The target is a DNA methyltransferase from Pseudomonadota, possibly a single domain of it.

Target sequence: MRDHAKTTFARQLRRAMTPAEHHLWARLRQRQLGGCRFRRQHPLGPYIVDFACLEKHLVVEVDGSGHLDSVADVGRDDWLRQHGFTVVRCWNHDVLDRTELVLEVILGALG

Starting nanobody, numbered sequentially along the chain: QVQLQESGGGLVQPGGSLRLSCAASGTLFSMLEMGWYRQAPGKERELVASINTYGSTKYAESVEGRFTISRDNVKNTLYLQMNSLKPEDTAMYYCRDKTFGSWGQGTQVTVSS

Structure prediction before any mutation:
Amino acid sequence: MRDHAKTTFARQLRRAMTPAEHHLWARLRQRQLGGCRFRRQHPLGPYIVDFACLEKHLVVEVDGSGHLDSVADVGRDDWLRQHGFTVVRCWNHDVLDRTELVLEVILGALG
Amino acid sequence: QVQLQESGGGLVQPGGSLRLSCAASGTLFSMLEMGWYRQAPGKERELVASINTYGSTKYAESVEGRFTISRDNVKNTLYLQMNSLKPEDTAMYYCRDKTFGSWGQGTQVTVSS
């Protein structure tokens, strides 16, 4: 299960960004937030994360209400935290409708 | 940063019920993983229940089936419904933002006849 599920998830996560991911990336790119460099669709261990600021050990994940496997997300988040990362998850609708509040939370996590 | 304020503690007899609340402010609550912790006198603080941003929950074995954690993202409030209370549940109960590590000040629960 681990190898098959991990491989399938990794391939899916490297596909084109959703509208919410595009929206958030437009605000994260080019060191716009806190002067920190974010990378998108970035490999970390067996996973590909939506956004990462490696220098601050921060991962940002954008979640839709239709997320198919929240159990896999819990295991992924646990792995990331065990390897020194803070994981921040935000909902698609919050990214689109309450962008500034989402950015304030992310900025706080960058510390 | 996030501010957390617990309420709902008190004195209750064995077998009774209490509902704890934790009001969160100063952040977008829907983005936080949350938990209830407790600390009895002379003991270390322990996780009682947690809830992630999806609403998925985990419980300490000692409280499973008796306690229910829930959240209301509209009211920015975390809850702990505590049923079938036992004397060993007596502790200071703390709300925690598990994402950034902030704690509330706690609310005392005392289960005594």
């Amino acid at each position: 299960m681990r190898d098959h599920a991990k491989t399938t998830f990794a391939r899916q996560l490297r596909r084109a960004m959703t509208p919410a991911e595009h929206h958030l990336w437009a605000r994260l790119r080019q060191r716009q937030l806190g002067g920190c460099r974010f990378r998108r669709q970035h490999p970390l261990g067996p996973y590909i994360v939506d956004f990462a600021c490696l220098e601050k050990h921060l991962v940002v994940e954008v979640d839709g209400s239709g997320h198919l496997d929240s159990v896999a997300d819990v295991g992924r988040d646990d792995w990331l935290r065990q390897h020194g990362f803070t994981v921040v998850r935000c909902w698609n609708h919050d990214v689109l409708d309450r962008t500034e509040l989402v950015l304030e939370v992310i900025l706080g996590a960058l510390g | 940063q996030v501010q957390l304020q617990e309420s709902g503690g008190g004195l209750v007899q064995p077998g009774g019920s209490l509902r704890l609340s934790c009001a969160a402010s100063g952040t977008l609550f829907s983005m936080l993983e949350m938990g209830w912790y407790r600390q009895a006198p002379g003991k270390e603080r322990e996780l009682v229940a947690s809830i992630n941003t999806y609403g998925s929950t985990k419980y300490a074995e000692s409280v499973e089936g008796r306690f229910t954690i829930s959240r209301d993202n509209v009211k920015n409030t975390l809850y702990l419904q505590m049923n079938s209370l036992k004397p060993e549940d007596t502790a200071m109960y703390y709300c925690r933002d598990k994402t950034f590590g902030s704690w509330g000040q706690g609310t005392q629960v005392t289960v005594s006849s």

All structures and effects described here are model predictions, and none has been checked by experiment.

## Mutant 1

G26H/F29I/S30Y/T53S is expected to enhance affinity over the starting nanobody. In CDR1, S30 offered only a hydrogen bond to target D94. Y30 keeps that bond, adds one to the backbone of target W91, and lays its ring against C90, W91 and D94. H26 and S53 only graze the target, and I29 makes no lasting contact. The pose shifts: binder Y54 trades target D63 for V74 and D77, and binder E33 loses its salt bridge to target R81. Y30 is the likeliest source of the gain, though it is not isolated. This mutant becomes the reference.

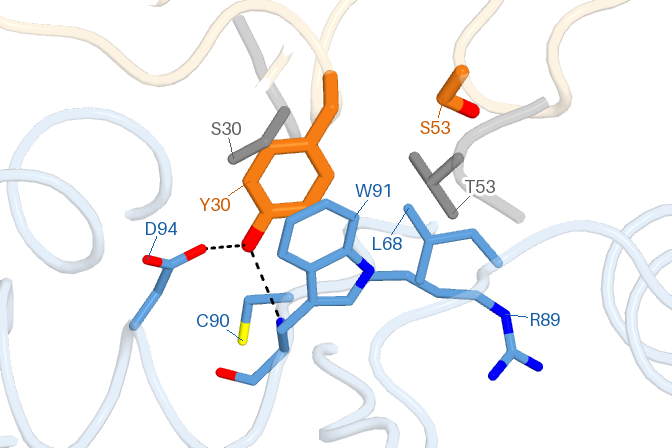
S30Y and T53S near target L68, C90, W91 and D94, with old side chains gray, new ones orange and target residues blue. In every panel, a dashed line is a polar contact in that particular model; the text counts only contacts that most of the models share.

## Mutant 2

With Y30F/L32I, computed binding goes up. Lacking the hydroxyl, F30 loses the tyrosine's hydrogen bonds and rests only on target W91. I32 brushes target V105, as L32 did. Elsewhere, binder L28 and N73 engage target R98, the latter through hydrogen bonds, which may outweigh the losses at position 30. Both substitutions carry forward into the new reference.

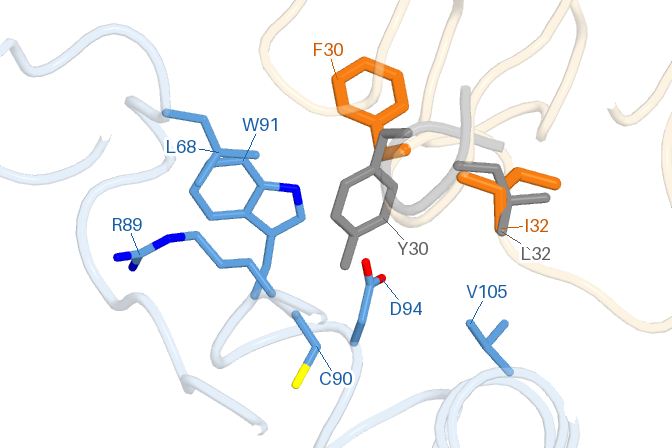
Y30F and L32I with target C90, W91, D94 and V105.

## Mutant 3

T27I/L28W/F30M/Y54N is predicted to destabilize the complex greatly. No reliable pose emerges, so only the old contacts offer clues. Binder L28 sat among target D94, R98, L101 and V102, where tryptophan may be too bulky. The aromatic rings that met target W91 (F30) and target L68, D77 and R81 (Y54) are also gone. The reference stands.

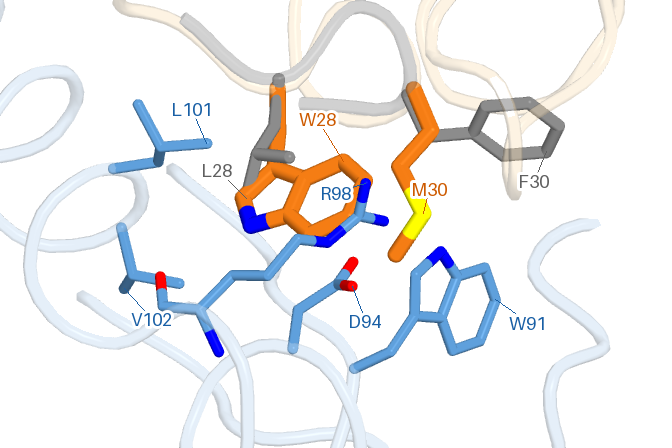
L28W and F30M laid onto the reference pose, with target W91, D94, R98, L101 and V102.

## Mutant 4

Predicted binding is much weaker for L28F/Y54I, which cannot be placed with confidence. In CDR2, isoleucine cannot make the hydrogen bonds that Y54 formed with target D77 and R81, while F28 brings a rigid ring to the site by target L101. Either could be responsible, and neither is kept.

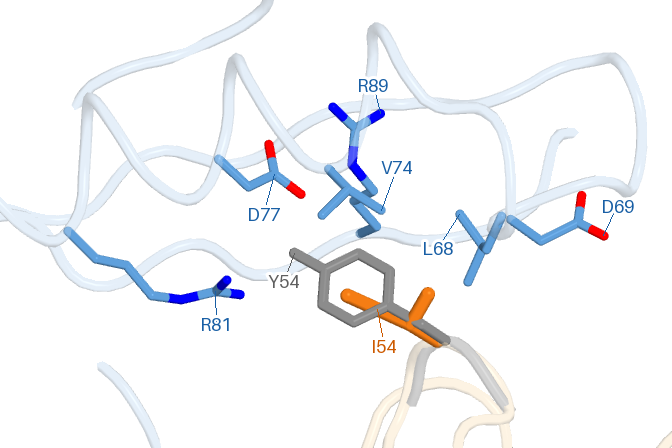
Y54I laid onto the reference pose, near target L68, D77 and R81.

## Mutant 5

F30Y/N52S/T99L is computed to be favorable. Y30 recovers its hydrogen bonds to target D94 and the W91 backbone. In CDR3, T99 had no stable contact, whereas L99 covers target V105 and G108, a helix surface suited to a nonpolar side chain. Binder I32 also settles against V105, and S52 stays out of contact. Binder L28 loses target V102, and Y54 retains only target R81. The gain probably comes from Y30, L99 or both, and this mutant is now the reference.

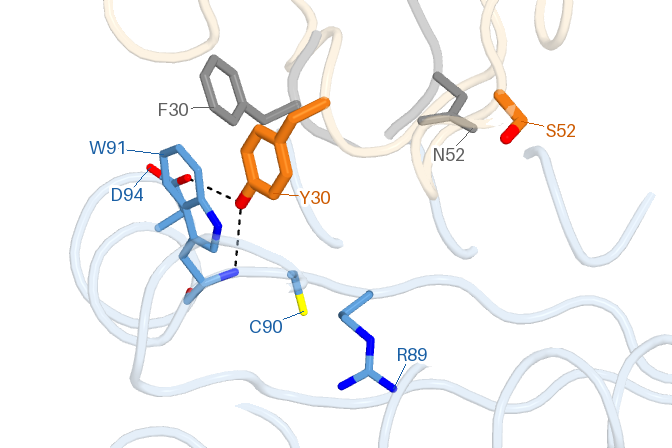
F30Y and N52S with target R89, C90, W91 and D94.

## Mutant 6

Y30N/Y54W/L99I/F100L is expected to reduce affinity sharply. N30 only skims the site that tyrosine filled, without its hydrogen bonds. The pose shifts, and binder I32, I99 and L100 all leave target V105. W54 finds target L68, V74, D77 and R89, and binder M31 bonds to the R89 backbone, but these additions apparently do not compensate. The reference is unchanged.

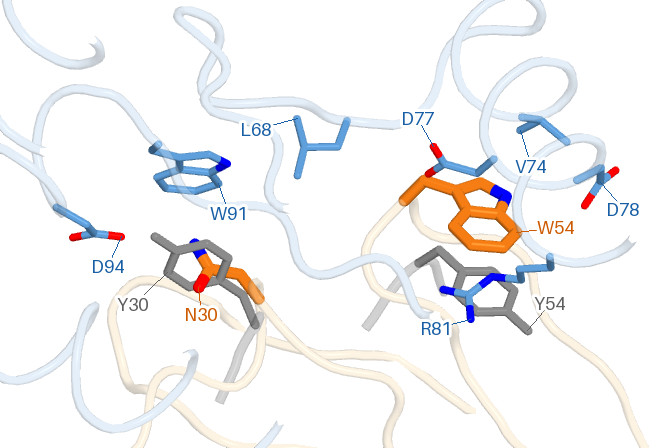
Y54W and Y30N with target L68, V74, D77, W91 and D94.

## Mutant 7

Computed binding drops steeply with M31G/Y54E/G55D/L99T, and no dependable pose is found. Glycine removes the methionine side chain that lay against target C90, V102 and V105, and threonine shortens the leucine that covered V105. E54 and D55 also add negative charge near target D77 and D78, which may repel them. The mutant is dropped.

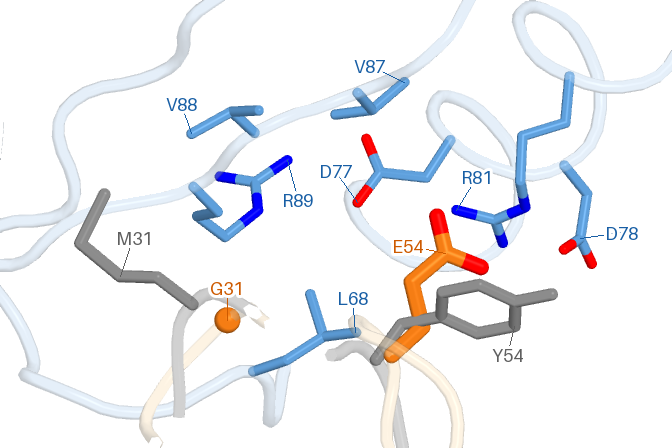
M31G and Y54E laid onto the reference pose, near target D77, D78, R81 and R89.

## Mutant 8

L28I/Y30S/Y54R/F100W is computed to be strongly unfavorable. I28 keeps the leucine's contacts and adds target V102, but S30 hardly reaches target D94. R54 forms a salt bridge with target D77 while approaching the like charges of R81 and R89. W100 holds target G108 but not V105. The lost tyrosine, charge repulsion and thinner coverage of V105 could all contribute, and nothing is retained.

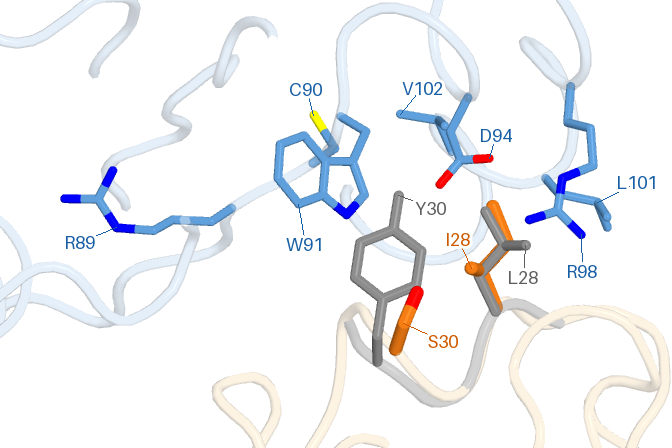
L28I and Y30S with target W91, D94, R98, L101 and V102.

## Mutant 9

L28I/Y30G/I32K/Y54F is predicted to destabilize the complex severely, leaving its geometry uncertain. G30 has no side chain to set against target C90, W91 and D94, and K32 puts a charge where isoleucine met the nonpolar target V105. These seem the harshest changes, although I28 and F54 cannot be cleared. The reference stays.

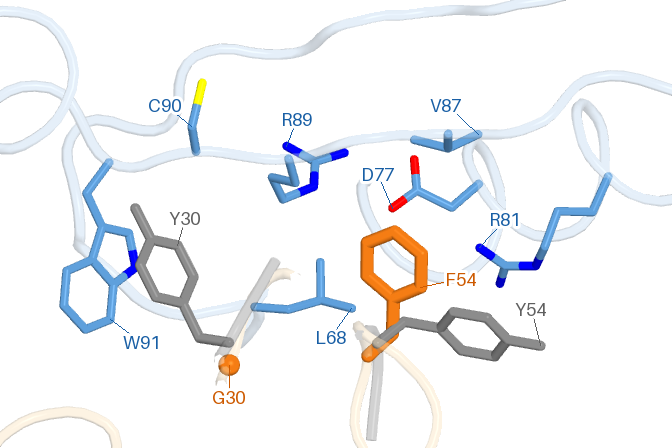
Y54F and Y30G laid onto the reference pose, with target D77, R81, C90 and W91.

## Mutant 10

For H26T/L28Y, predicted binding is far weaker. T26 gives up a faint contact with target L101, while Y28 keeps the leucine's partners and adds a hydrogen bond to target R98. However, the pose shifts, taking binder I32 off target V105 and Y54 off target R81. The larger ring may fit only by displacing the rest of the nanobody. The pair is set aside.

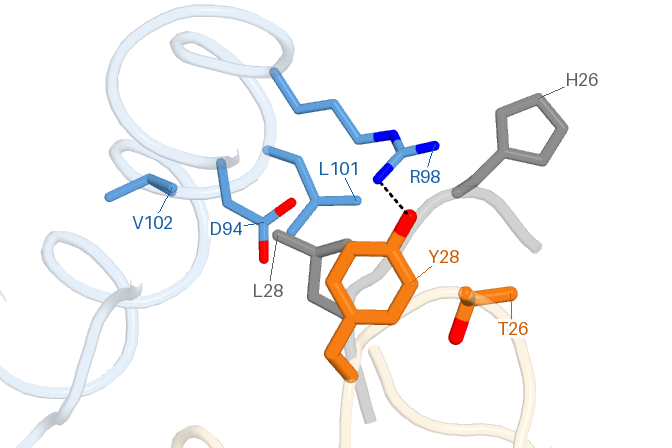
L28Y and H26T with target D94, R98, L101 and V102.

## Mutant 11

H26G/Y30S, which restores the starting residues at both positions, is expected to reduce affinity markedly. Position 26 is marginal with either residue. S30 still bonds to target D94 but loses the ring contacts and the bond to the W91 backbone. Binder I32 and L99 also disengage from target V105. This supports a large aromatic residue at 30, though G26 may share the blame. The reference is kept.

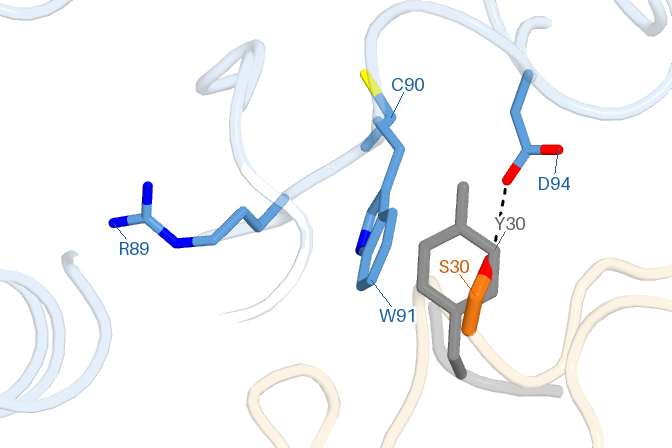
Y30S beside target R89, C90, W91 and D94.

## Mutant 12

With L28I/Y54F/F100R, computed binding goes down substantially. I28 trades target D94 for V102, and F54 stays against target R81 while adding D77. R100 bonds to the backbone of target E104 but abandons V105 and G108. Replacing a nonpolar ring with a charge on that surface is a plausible cause, and the mutant is not adopted.

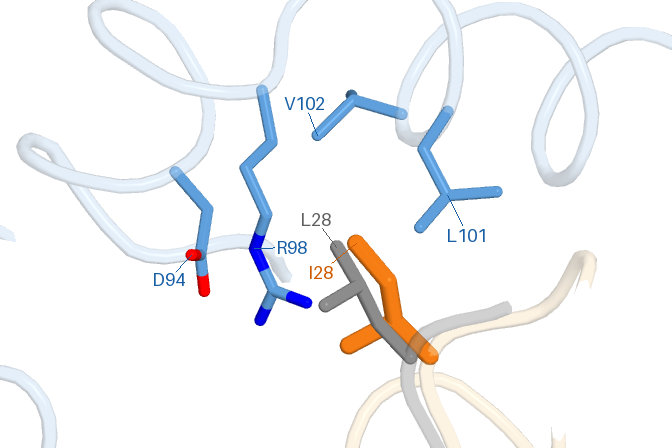
L28I among target D94, R98, L101 and V102.

## Mutant 13

L28N/S53N/Y54F is computed to be highly unfavorable and yields no trustworthy pose. Asparagine is close to leucine in size, but its polar amide is probably a poor partner for target L101. S53 had only grazed target V87, and F54 keeps the ring that met target R81, so their share is unclear. The reference holds.

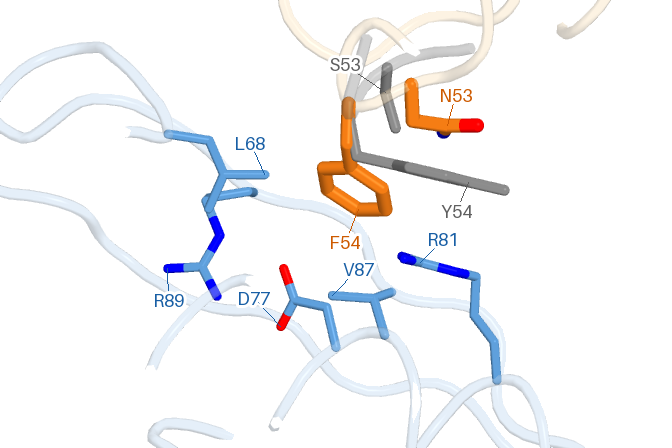
Y54F and S53N laid onto the reference pose, near target R81, V87 and R89.

## Mutant 14

Predicted binding is much weaker with H26G/Y30F/I32Q/Y54R. F30 contacts only target W91, though this residue was tolerated in mutant 2. The pose shifts, and both polar Q32 and binder L99 lose target V105. R54 pairs with target D73 but lies near R89, suggesting that these mixed charges accommodate arginine poorly. None of the substitutions is carried forward.

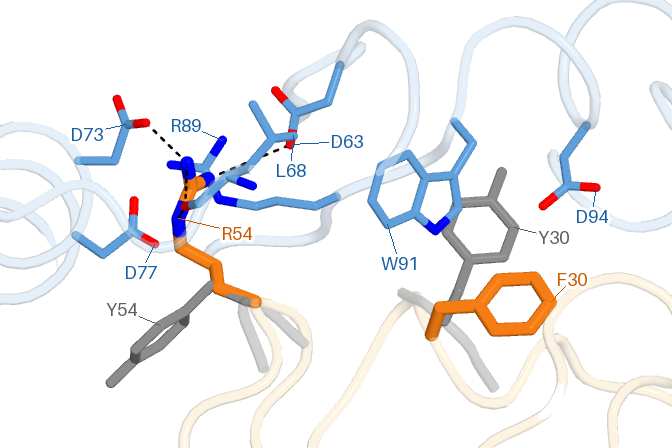
Y54R and Y30F with the old binder laid onto the new pose, near target D73, R89, W91 and D94.

## Mutant 15

L28M/Y54D is expected to reduce affinity considerably. M28 exchanges target R98 for V102. D54 makes a salt bridge to target R81, but replaces the ring contact and sits near the like charge of D78. As with arginine, attraction to one neighbor seems to bring repulsion from another, although M28 may also matter. The reference remains.

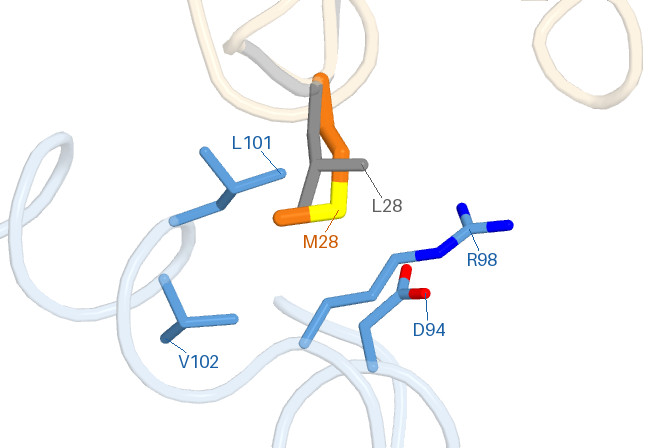
L28M with target D94, R98, L101 and V102.

## Mutant 16

L28F/Y30F/I32V/Y54R is predicted to destabilize the complex greatly, and no convincing pose results. F28 and R54 repeat substitutions from earlier weakened mutants. F30 cannot hydrogen bond to target D94, and V32 has less reach toward target V105. Their effects cannot be separated, and all are discarded.

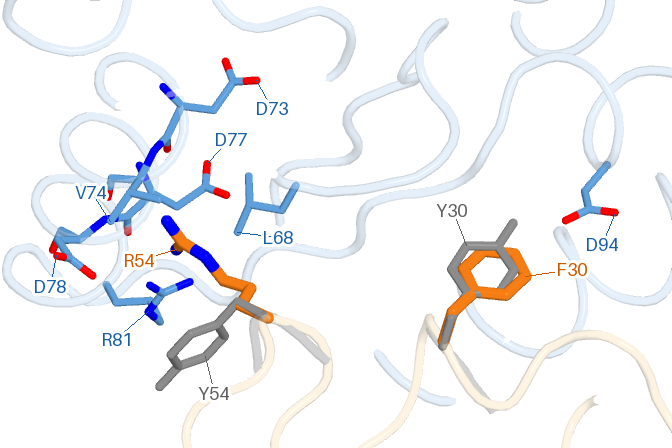
Y54R and Y30F laid onto the reference pose, near target D73, D77, R81 and D94.

## Mutant 17

Computed binding falls heavily for L28Y/Y30E, with no well-defined pose. Glutamate removes the ring that lay against target W91 and would place a negative charge beside target D94. Y28 adds the bulk that accompanied a shifted pose in mutant 10. The reference is unchanged.

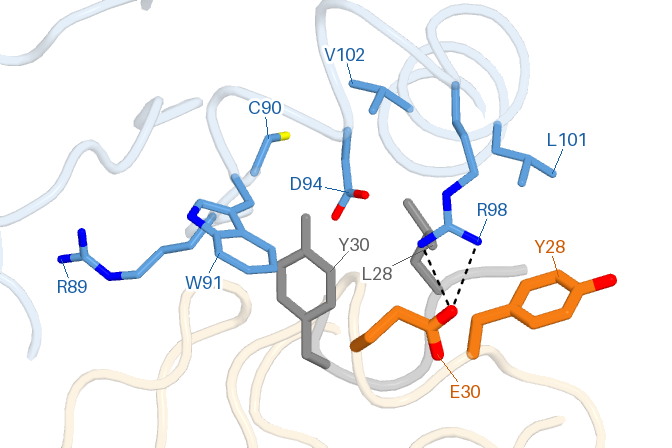
Y30E and L28Y with target W91, D94, R98 and L101.

## Mutant 18

H26Y/F100Y is computed to be strongly unfavorable. Y26 has no lasting contact, and Y100 only skims target G108, where phenylalanine covered both V105 and G108. The pose shifts: binder M31 gains target V88 and R89, but I32 and L99 lose V105, and Y54 loses R81. The added hydroxyl may suit this nonpolar surface poorly, though Y26 could also drive the shift. The mutant is not kept.

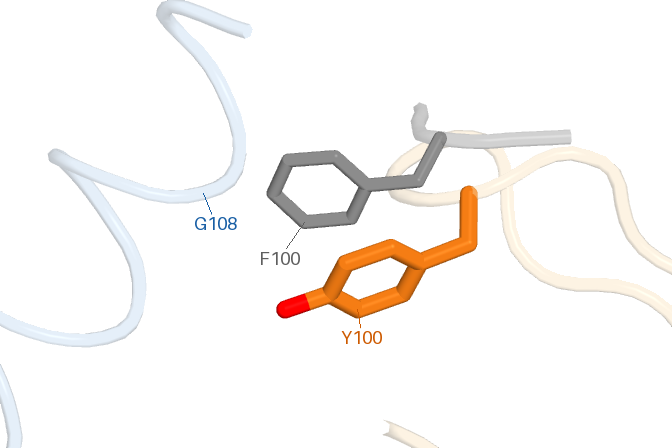
F100Y near target G108, with the old binder laid onto the new pose.

## What the predictions favor

The best design is mutant 5, which carries G26H/F29I/S30Y/L32I/N52S/T53S/T99L relative to the start. Its predicted binding is far stronger than that of the starting nanobody, and its interface is modelled with confidence.

Final sequence: QVQLQESGGGLVQPGGSLRLSCAASHTLIYMIEMGWYRQAPGKERELVASISSYGSTKYAESVEGRFTISRDNVKNTLYLQMNSLKPEDTAMYYCRDKLFGSWGQGTQVTVSS

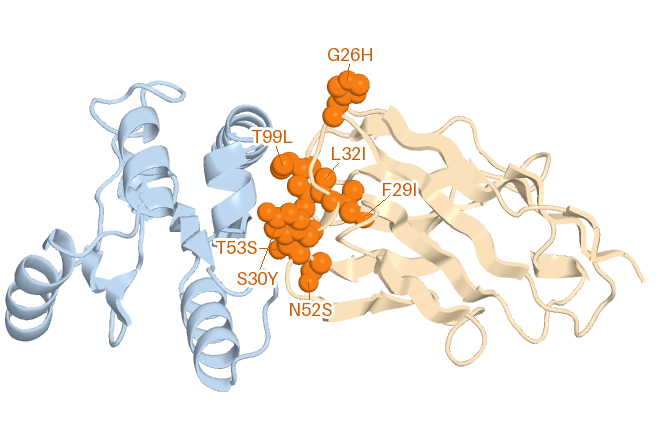
The whole final complex, with the target pale blue, the binder pale orange and side chains that differ from the start as orange spheres.

Every mutant combines substitutions, so preferences at single positions are inferred. The predictions favor nonpolar coverage of the target helix around V105, supplied by binder M31, I32, L99 and F100. M31 also reaches target C90 and V102, while L99 and F100 extend over G108. Binder position 30 favors an aromatic ring against target W91. Phenylalanine can serve, but the best design uses tyrosine, which also bonds to target D94 and the W91 backbone.

Leucine is favored at binder position 28, against target D94, R98 and L101, and tyrosine at 54, against target R81. Every mutant replacing either has much weaker predicted binding, even when the replacement is conservative, which the contacts do not fully explain.

The predictions argue against bulky rings at 28, small or acidic residues at 30, polar groups facing target V105, and a charge at 54, where the target mixes acids and bases. A new hydrogen bond or salt bridge appears to be a poor trade when it costs the nonpolar contacts along the helix.